Side-chain edits in a minibinder against a bacterial NifU domain

A methionine at the very start of the target chain is the most distinctive residue of this site, offering both a flexible, greasy side chain and exposed backbone. It belongs to a bacterial NIF system FeS cluster assembly NifU N-terminal domain-containing protein, which an 87-residue minibinder meets with its second and third helices. The structures and binding effects described here may be plausible, but all are computed and none is measured.

Target sequence: MDLEVLKIASNTENHKIIDNHTHISKQKNPLCGDEMEITLKVKNEKIVDFGYRCKSCVYCQAAVSLLSRKSINKPITKIKELISLALPFFEKNNDPFQKEWSVFNKLFDIKNVSRKECLILPFRTLSKALKL

Starting binder: SRVARIRREFEQIVRDEGGEVARRGTREQREEAAEMVEYAFIVIDRRAGTAEGRRRLAHLLRIMANQFARVSPRFARLFRRLARAVQ

Here is the predicted structure of the unmutated complex.
Amino acid sequence: MDLEVLKIASNTENHKIIDNHTHISKQKNPLCGDEMEITLKVKNEKIVDFGYRCKSCVYCQAAVSLLSRKSINKPITKIKELISLALPFFEKNNDPFQKEWSVFNKLFDIKNVSRKECLILPFRTLSKALKL
Amino acid sequence: SRVARIRREFEQIVRDEGGEVARRGTREQREEAAEMVEYAFIVIDRRAGTAEGRRRLAHLLRIMANQFARVSPRFARLFRRLARAVQ
Repeated sequence: MDLEVLKIASNTENHKIIDNHTHISKQKNPLCGDEMEITLKVKNEKIVDFGYRCKSCVYCQAAVSLLSRKSINKPITKIKELISLALPFFEKNNDPFQKEWSVFNKLFDIKNVSRKECLILPFRTLSKALKL
Repeated sequence: SRVARIRREFEQIVRDEGGEVARRGTREQREEAAEMVEYAFIVIDRRAGTAEGRRRLAHLLRIMANQFARVSPRFARLFRRLARAVQ
């Protein structure tokens, strides 16, 4: 296991529930029972606040921690782009994330294919919260 | 010092629980747990002198406890004890 995963998972910046949220989703991984809840404030088609709570593996925690930090202050159109790259990552050609999304290459790497459901759950939950 | 106390408690907890944990779960699960414990010792020395460092480490250790609760109560107990020791 890459120690970078542990370092990312330990970041608690957005480990919270937003009381006055505009968007919310709660999803479960049916295979292992991992649970993810995401609350958002969306304003002018942009995510302005992101909170998460989860009962999940360390890979899932790392993924949602990083996703939360990279989603804040982004237009929903950019988030749709990110989700479209992340969800099929382990099913397609595995091209590295580019530009502003390149930090996700720390987690989305073929060496982590056994953890794909953990890594994908936050992106699926975010997609549902935004109705994408 | 606080760091020295935390380190001593960690060492005691790993000695108490390590033998039983070593006989549980898959090889991959045992390796993951060992890597987390190694990382925890590194973080104790570097970051446990501050409240923020202790909060981040405790958060991580509770994640591991929850992850392993489905594997064995023994793994979960190891990480819960470590999380309490760092607070």

Each step edits the parent, meaning the best binder so far. Step 1 puts glutamine in place of Glu32, a helix 2 residue that lies against the target's Met1 and forms a salt bridge with its Arg115. The predicted verdict is that this destabilizes binding. The variant has no reliable pose to inspect, but glutamine is about the size of glutamate, so the lost negative charge is the likely cause.

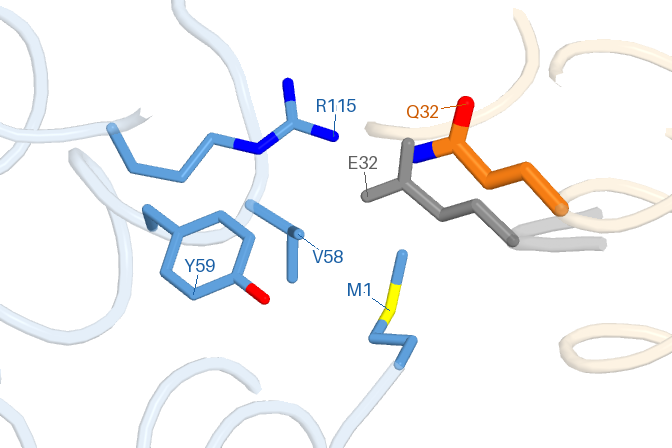
Glutamine (orange) in place of binder Glu32 (gray), with target Met1, Tyr59 and Arg115 in blue. In every panel, a dashed line is a polar contact in that particular model; the text follows the consensus of the predictions, so the two can differ.

Step 2 tries glutamate in place of Ile63, which rests on target Val58 and Gln61 from helix 3. In this binder, the edit reduces predicted binding. The modelled placement is uncertain; probably a carboxylate is costly to strip of water beside a valine.

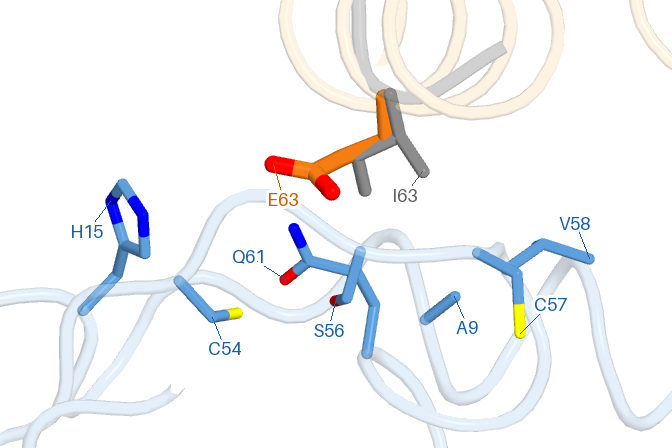
Glutamate in place of binder Ile63, laid onto the parent's pose, with target Cys57, Val58 and Gln61.

Step 3 puts leucine in place of Glu35, on helix 2, where the glutamate touches target Met1 and hydrogen bonds to its backbone. The edit is predicted to be highly beneficial for binding. Leucine gives up that bond but nestles against target Met1, Asp2 and Leu6, while binder Tyr39 gains a hydrogen bond to target Ser10. Covering this largely nonpolar patch seems worth more than the polar contact. This variant becomes the parent.

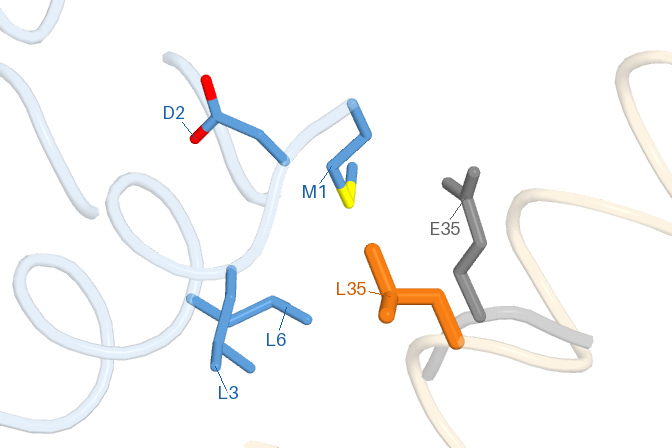
Leucine in place of binder Glu35, with target Met1, Asp2, Leu3 and Leu6.

Step 4 makes two edits on helix 3, arginine in place of His59 and serine in place of Asn66. The histidine touches target Thr12 and His15, while the asparagine meets target Lys55 and bonds to the backbone of target Ser56. The pair is computed to be strongly destabilizing for binding. No trustworthy pose emerges. Arginine may be too long or serine too short, but the blame cannot be assigned to either.

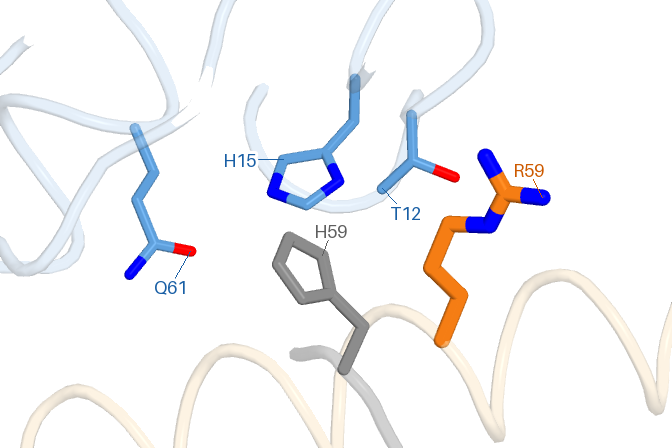
Arginine in place of binder His59, with target Thr12, His15 and Gln61.

Step 5 tries tryptophan in place of Met64, a helix 3 residue that only grazes target Leu6 and Val58. This sharply reduces modelled binding. The indole lies on target Leu6 and hydrogen bonds to target Gln61, but binder Leu60 leaves target Ala9, binder Ile63 leaves target Cys57, and binder Asn66 loses its backbone bond. The bulky ring probably makes its own contacts at its neighbours' expense.

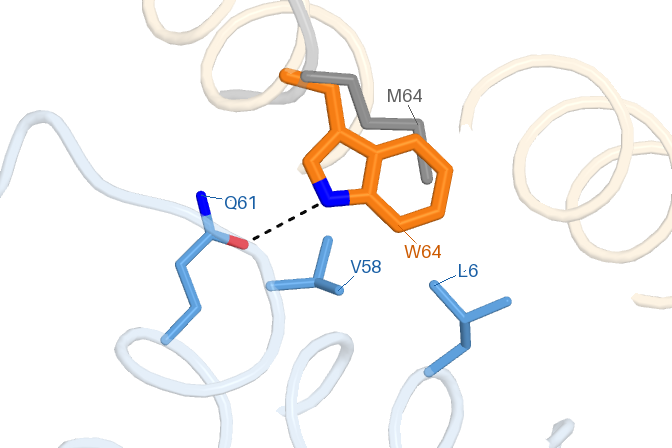
Tryptophan in place of binder Met64, with the parent laid onto the new pose beside target Leu6, Val58 and Gln61.

Step 6 puts serine in place of the binder's Arg56, which just brushes target Thr12 from helix 3. The edit is predicted to benefit binding greatly. Serine hydrogen bonds to that threonine, and further bonds appear from binder Arg47 to target Ser10 and from binder His59 to target Gln61. A small polar side chain plausibly lets the helix settle against this loop. The serine joins Leu35 in the parent.

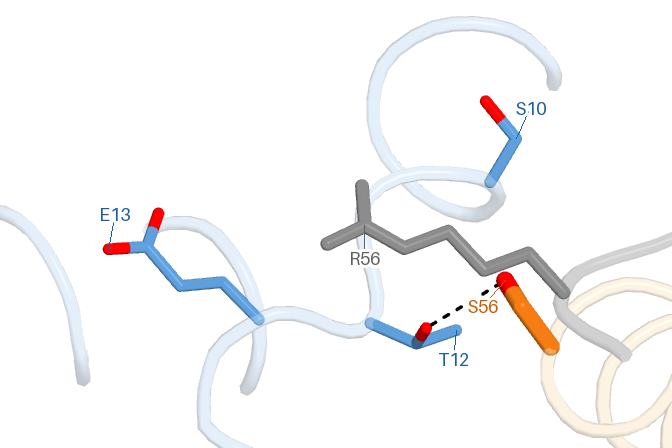
Serine in place of binder Arg56, with target Ser10, Thr12 and Glu13.

Step 7 tries aspartate in place of Glu32, still paired with target Arg115 and touching target Met1. The computed verdict is roughly neutral for binding, and the parent stays. The shorter acid loses the salt bridge but stays on the methionine and bonds to its backbone. That bond may compensate, or a negative charge near the arginine may be enough without direct pairing.

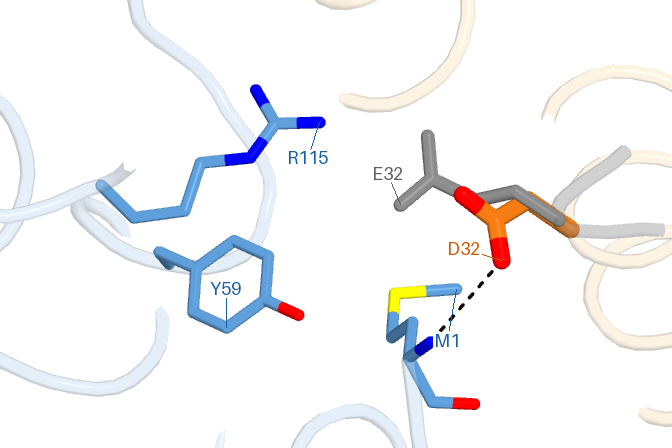
Aspartate in place of binder Glu32, with target Met1, Tyr59 and Arg115.

Step 8 puts glycine in place of Leu60, which covers target Ala9 and Ser10 from helix 3. In this binder, the edit greatly reduces expected binding. The complex cannot be modelled with confidence. Glycine both removes a hydrophobic side chain and makes a helix less stable, and either could account for the loss.

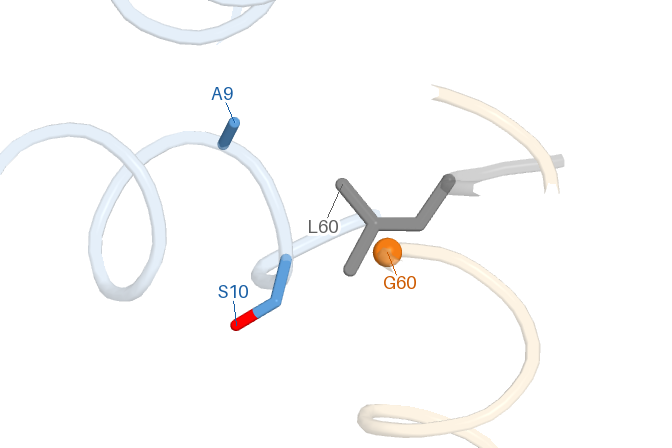
Glycine in place of binder Leu60, with target Ala9 and Ser10.

Step 9 tries tyrosine in place of Gln67, a helix 3 residue that sits against target Cys57 and Val58 and hydrogen bonds to the valine's backbone. This is predicted to be very detrimental to binding. There is no dependable pose, but a rigid ring presumably cannot put its polar group where the slim amide reaches.

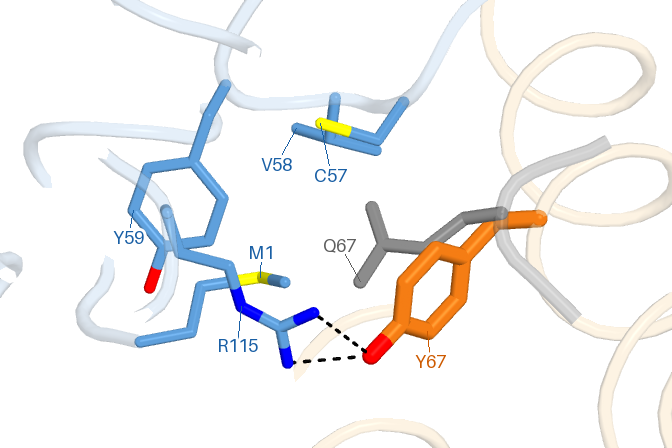
Tyrosine in place of binder Gln67, with target Cys57, Val58 and Tyr59.

Step 10 puts glycine in place of Ile63, which by now contacts target Ser56, Cys57, Val58 and Gln61. The variant comes out about neutral for predicted binding and is not kept. Glycine hardly reaches those residues and binder Asn66 loses contacts, but the backbone of binder His59 gains a bond to target Gln61, and binder Ser56 gains one to the backbone of target Ser10. These may offset the loss. The earlier glutamate therefore probably suffers from its charge more than from the missing isoleucine.

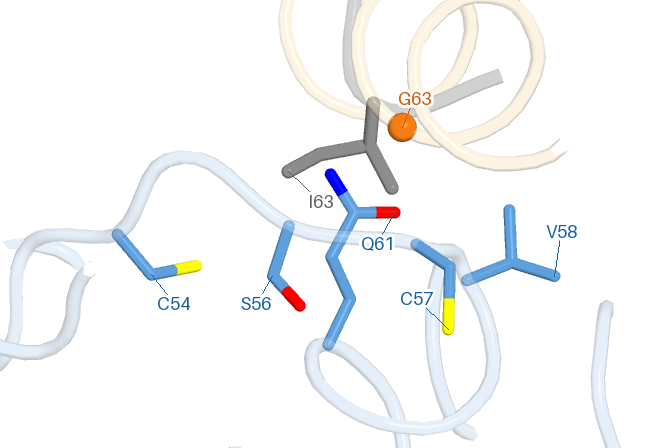
Glycine in place of binder Ile63, with target Ser56, Cys57, Val58 and Gln61.

Step 11 tries glutamine in place of Leu35, which lies across target Met1, Leu3 and Leu6. The edit reduces computed binding by a wide margin. Glutamine holds only the methionine, touching it and bonding to its backbone just as the original glutamate does. Since a neutral amide also fares poorly, leucine's advantage likely comes from hydrophobic coverage and not merely from removing a charge.

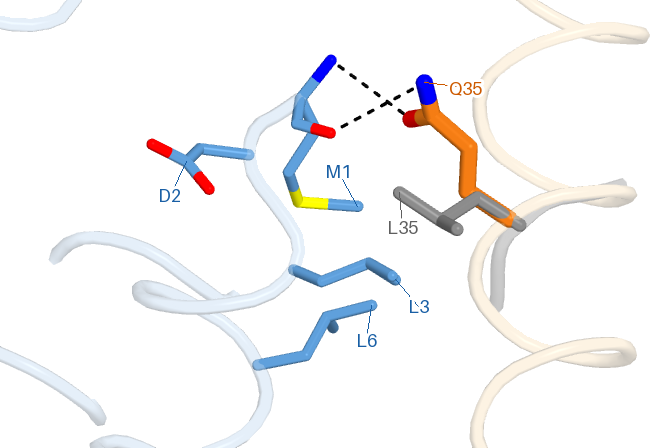
Glutamine in place of binder Leu35, with target Met1, Leu3 and Leu6.

Step 12 puts lysine in place of Glu32, the partner of target Met1 and Arg115. Applied to this binder, it is predicted to be severely detrimental. Lysine still touches the methionine but brings a positive charge close to the arginine. Electrostatics would explain the order at this position: either acid serves, the neutral amide is worse, and the base is far worse.

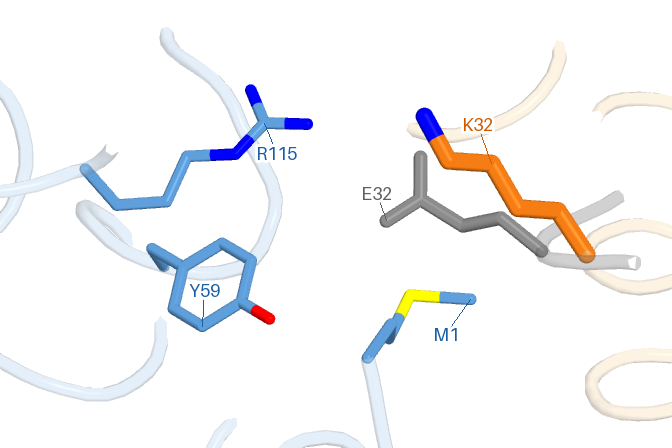
Lysine in place of binder Glu32, with target Met1, Tyr59 and Arg115.

Step 13 tries phenylalanine in place of Asn66, which touches target Lys55 and Ser56 and hydrogen bonds to target Asp34 and that serine's backbone. The predicted verdict is essentially neutral, so asparagine stays. The ring makes neither bond but lies along target Lys55, Ser56 and Cys57, apparently trading polar contacts for surface coverage. Elsewhere, binder Glu28 gains a salt bridge to target Arg115, and binder Arg47 loses its bonds to target Ser10.

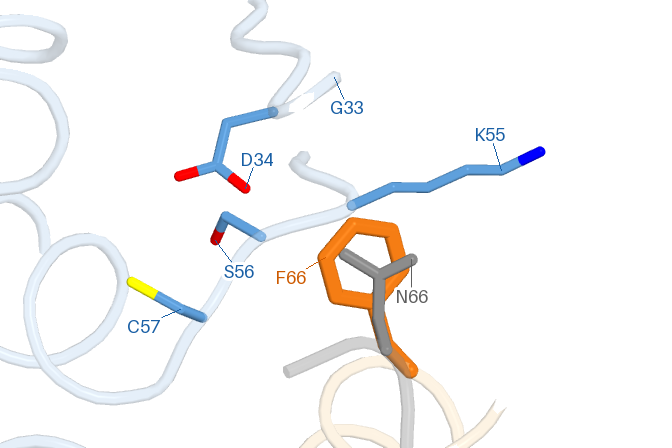
Phenylalanine in place of binder Asn66, with target Asp34, Lys55, Ser56 and Cys57.

Step 14 puts glutamine in place of Tyr39, a helix 2 residue that spans target Leu3, Leu6, Lys7 and Ser10 and hydrogen bonds to the serine. Predicted binding hardly changes, and the parent is retained. Glutamine keeps only the serine contacts, and the binder shifts: its Glu32 parts from target Arg115, while its Glu28 bonds to the backbone of target Met1. The tie may reflect a different fit, so it says little about the ring's value in the original one.

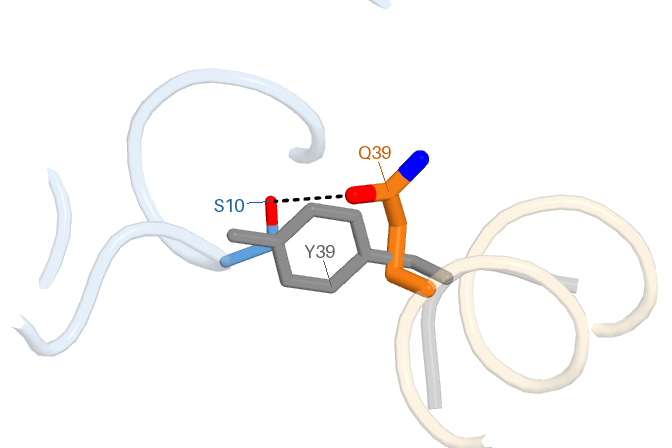
Glutamine in place of binder Tyr39, with the parent laid onto the new pose beside target Ser10.

Step 15 combines leucine in place of Val43, which has no lasting target contact from helix 2, with tyrosine in place of Asn66, which engages target Asp34, Lys55 and Ser56. Together they are predicted to be beneficial for binding. Leucine only skims target Ser10, while tyrosine rests on all three of the asparagine's partners and hydrogen bonds to the aspartate. Binder Glu28 also pairs with target Arg115, though binder Tyr39 lets go of target Ser10. Tyrosine may unite phenylalanine's coverage with asparagine's polar bond, but neither edit is tested alone, so the credit stays with the pair. Both enter the parent.

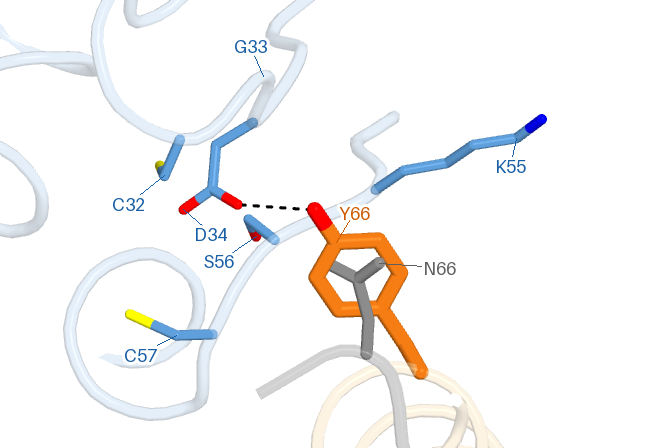
Tyrosine in place of binder Asn66, with target Asp34, Lys55 and Ser56.

Step 16 tries tyrosine in place of Gln67 on this new parent, where the glutamine still bonds to the backbone of target Val58. The computed verdict is strongly destabilizing for binding. Tyrosine finds no stable contact with the target. Seeing the same result in two backgrounds suggests that the backbone bond, or the limited room around it, matters.

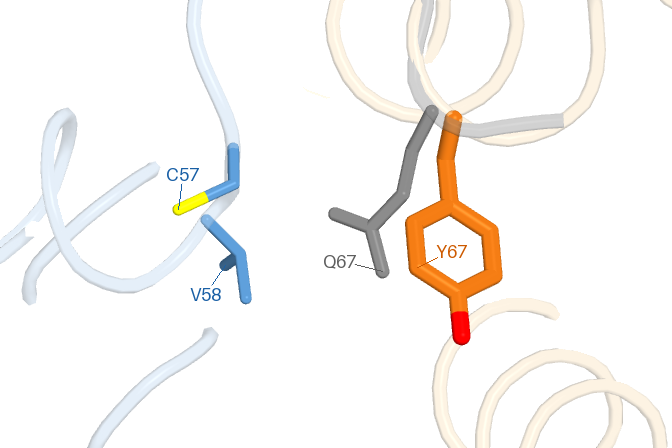
Tyrosine in place of binder Gln67, with target Cys57 and Val58.

Step 17 puts leucine in place of Met36, which reaches from helix 2 to target Met1, Leu6 and Val58. In this binder, the edit reduces predicted binding. Leucine retains only the contact with target Leu6, probably because a shorter, branched side chain cannot span the patch as methionine does.

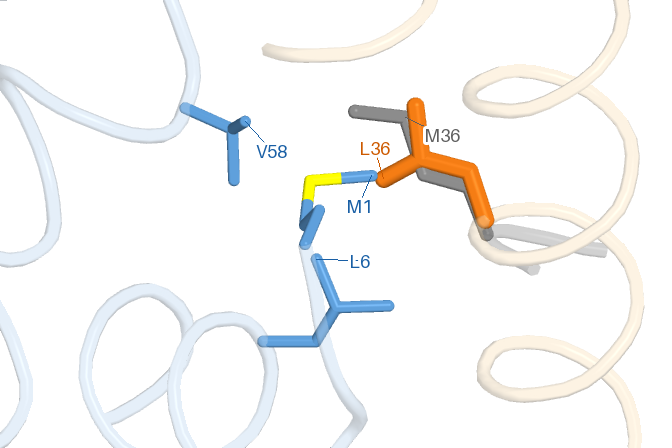
Leucine in place of binder Met36, with target Met1, Leu6 and Val58.

The best design overall is the one from step 15, carrying Leu35, Leu43, Ser56 and Tyr66. It is predicted to bind far better than the start, and its interface is modelled with confidence.

Final binder: SRVARIRREFEQIVRDEGGEVARRGTREQREEAALMVEYAFILIDRRAGTAEGRRSLAHLLRIMAYQFARVSPRFARLFRRLARAVQ

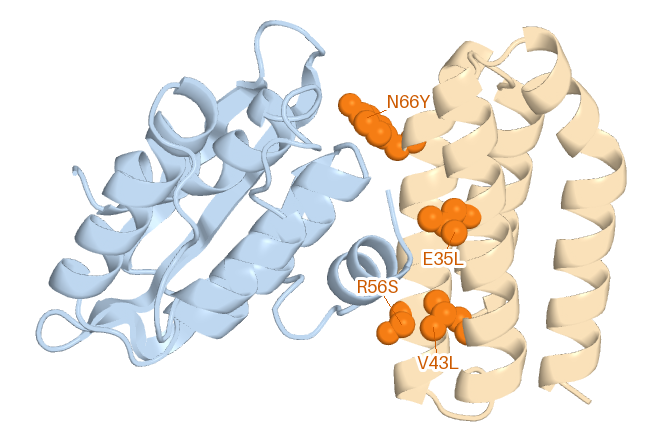
The final complex, with the target pale blue, the binder pale orange and the side chains that differ from the start as orange spheres.

On the binder's helix 2, the predictions favor hydrophobic cover for the target's N-terminal patch, with leucine at 35 and methionine at 36, and an acid at 32 near target Arg115. On helix 3 they favor a small polar serine at 56, leucine over glycine at 60, and glutamine at 67 to bond with the backbone of target Val58. Binder Tyr66, reaching target Asp34, is favored in company with Leu43, and His59 is reasonable to keep for its contacts, though it is never edited alone. Binder positions 39 and 63 tolerate glutamine and glycine respectively, despite the broad contacts of the original residues. The predictions argue against removing or reversing the charge at 32, a polar side chain at 35, an acid at 63, and a bulky aromatic ring at 64 or 67.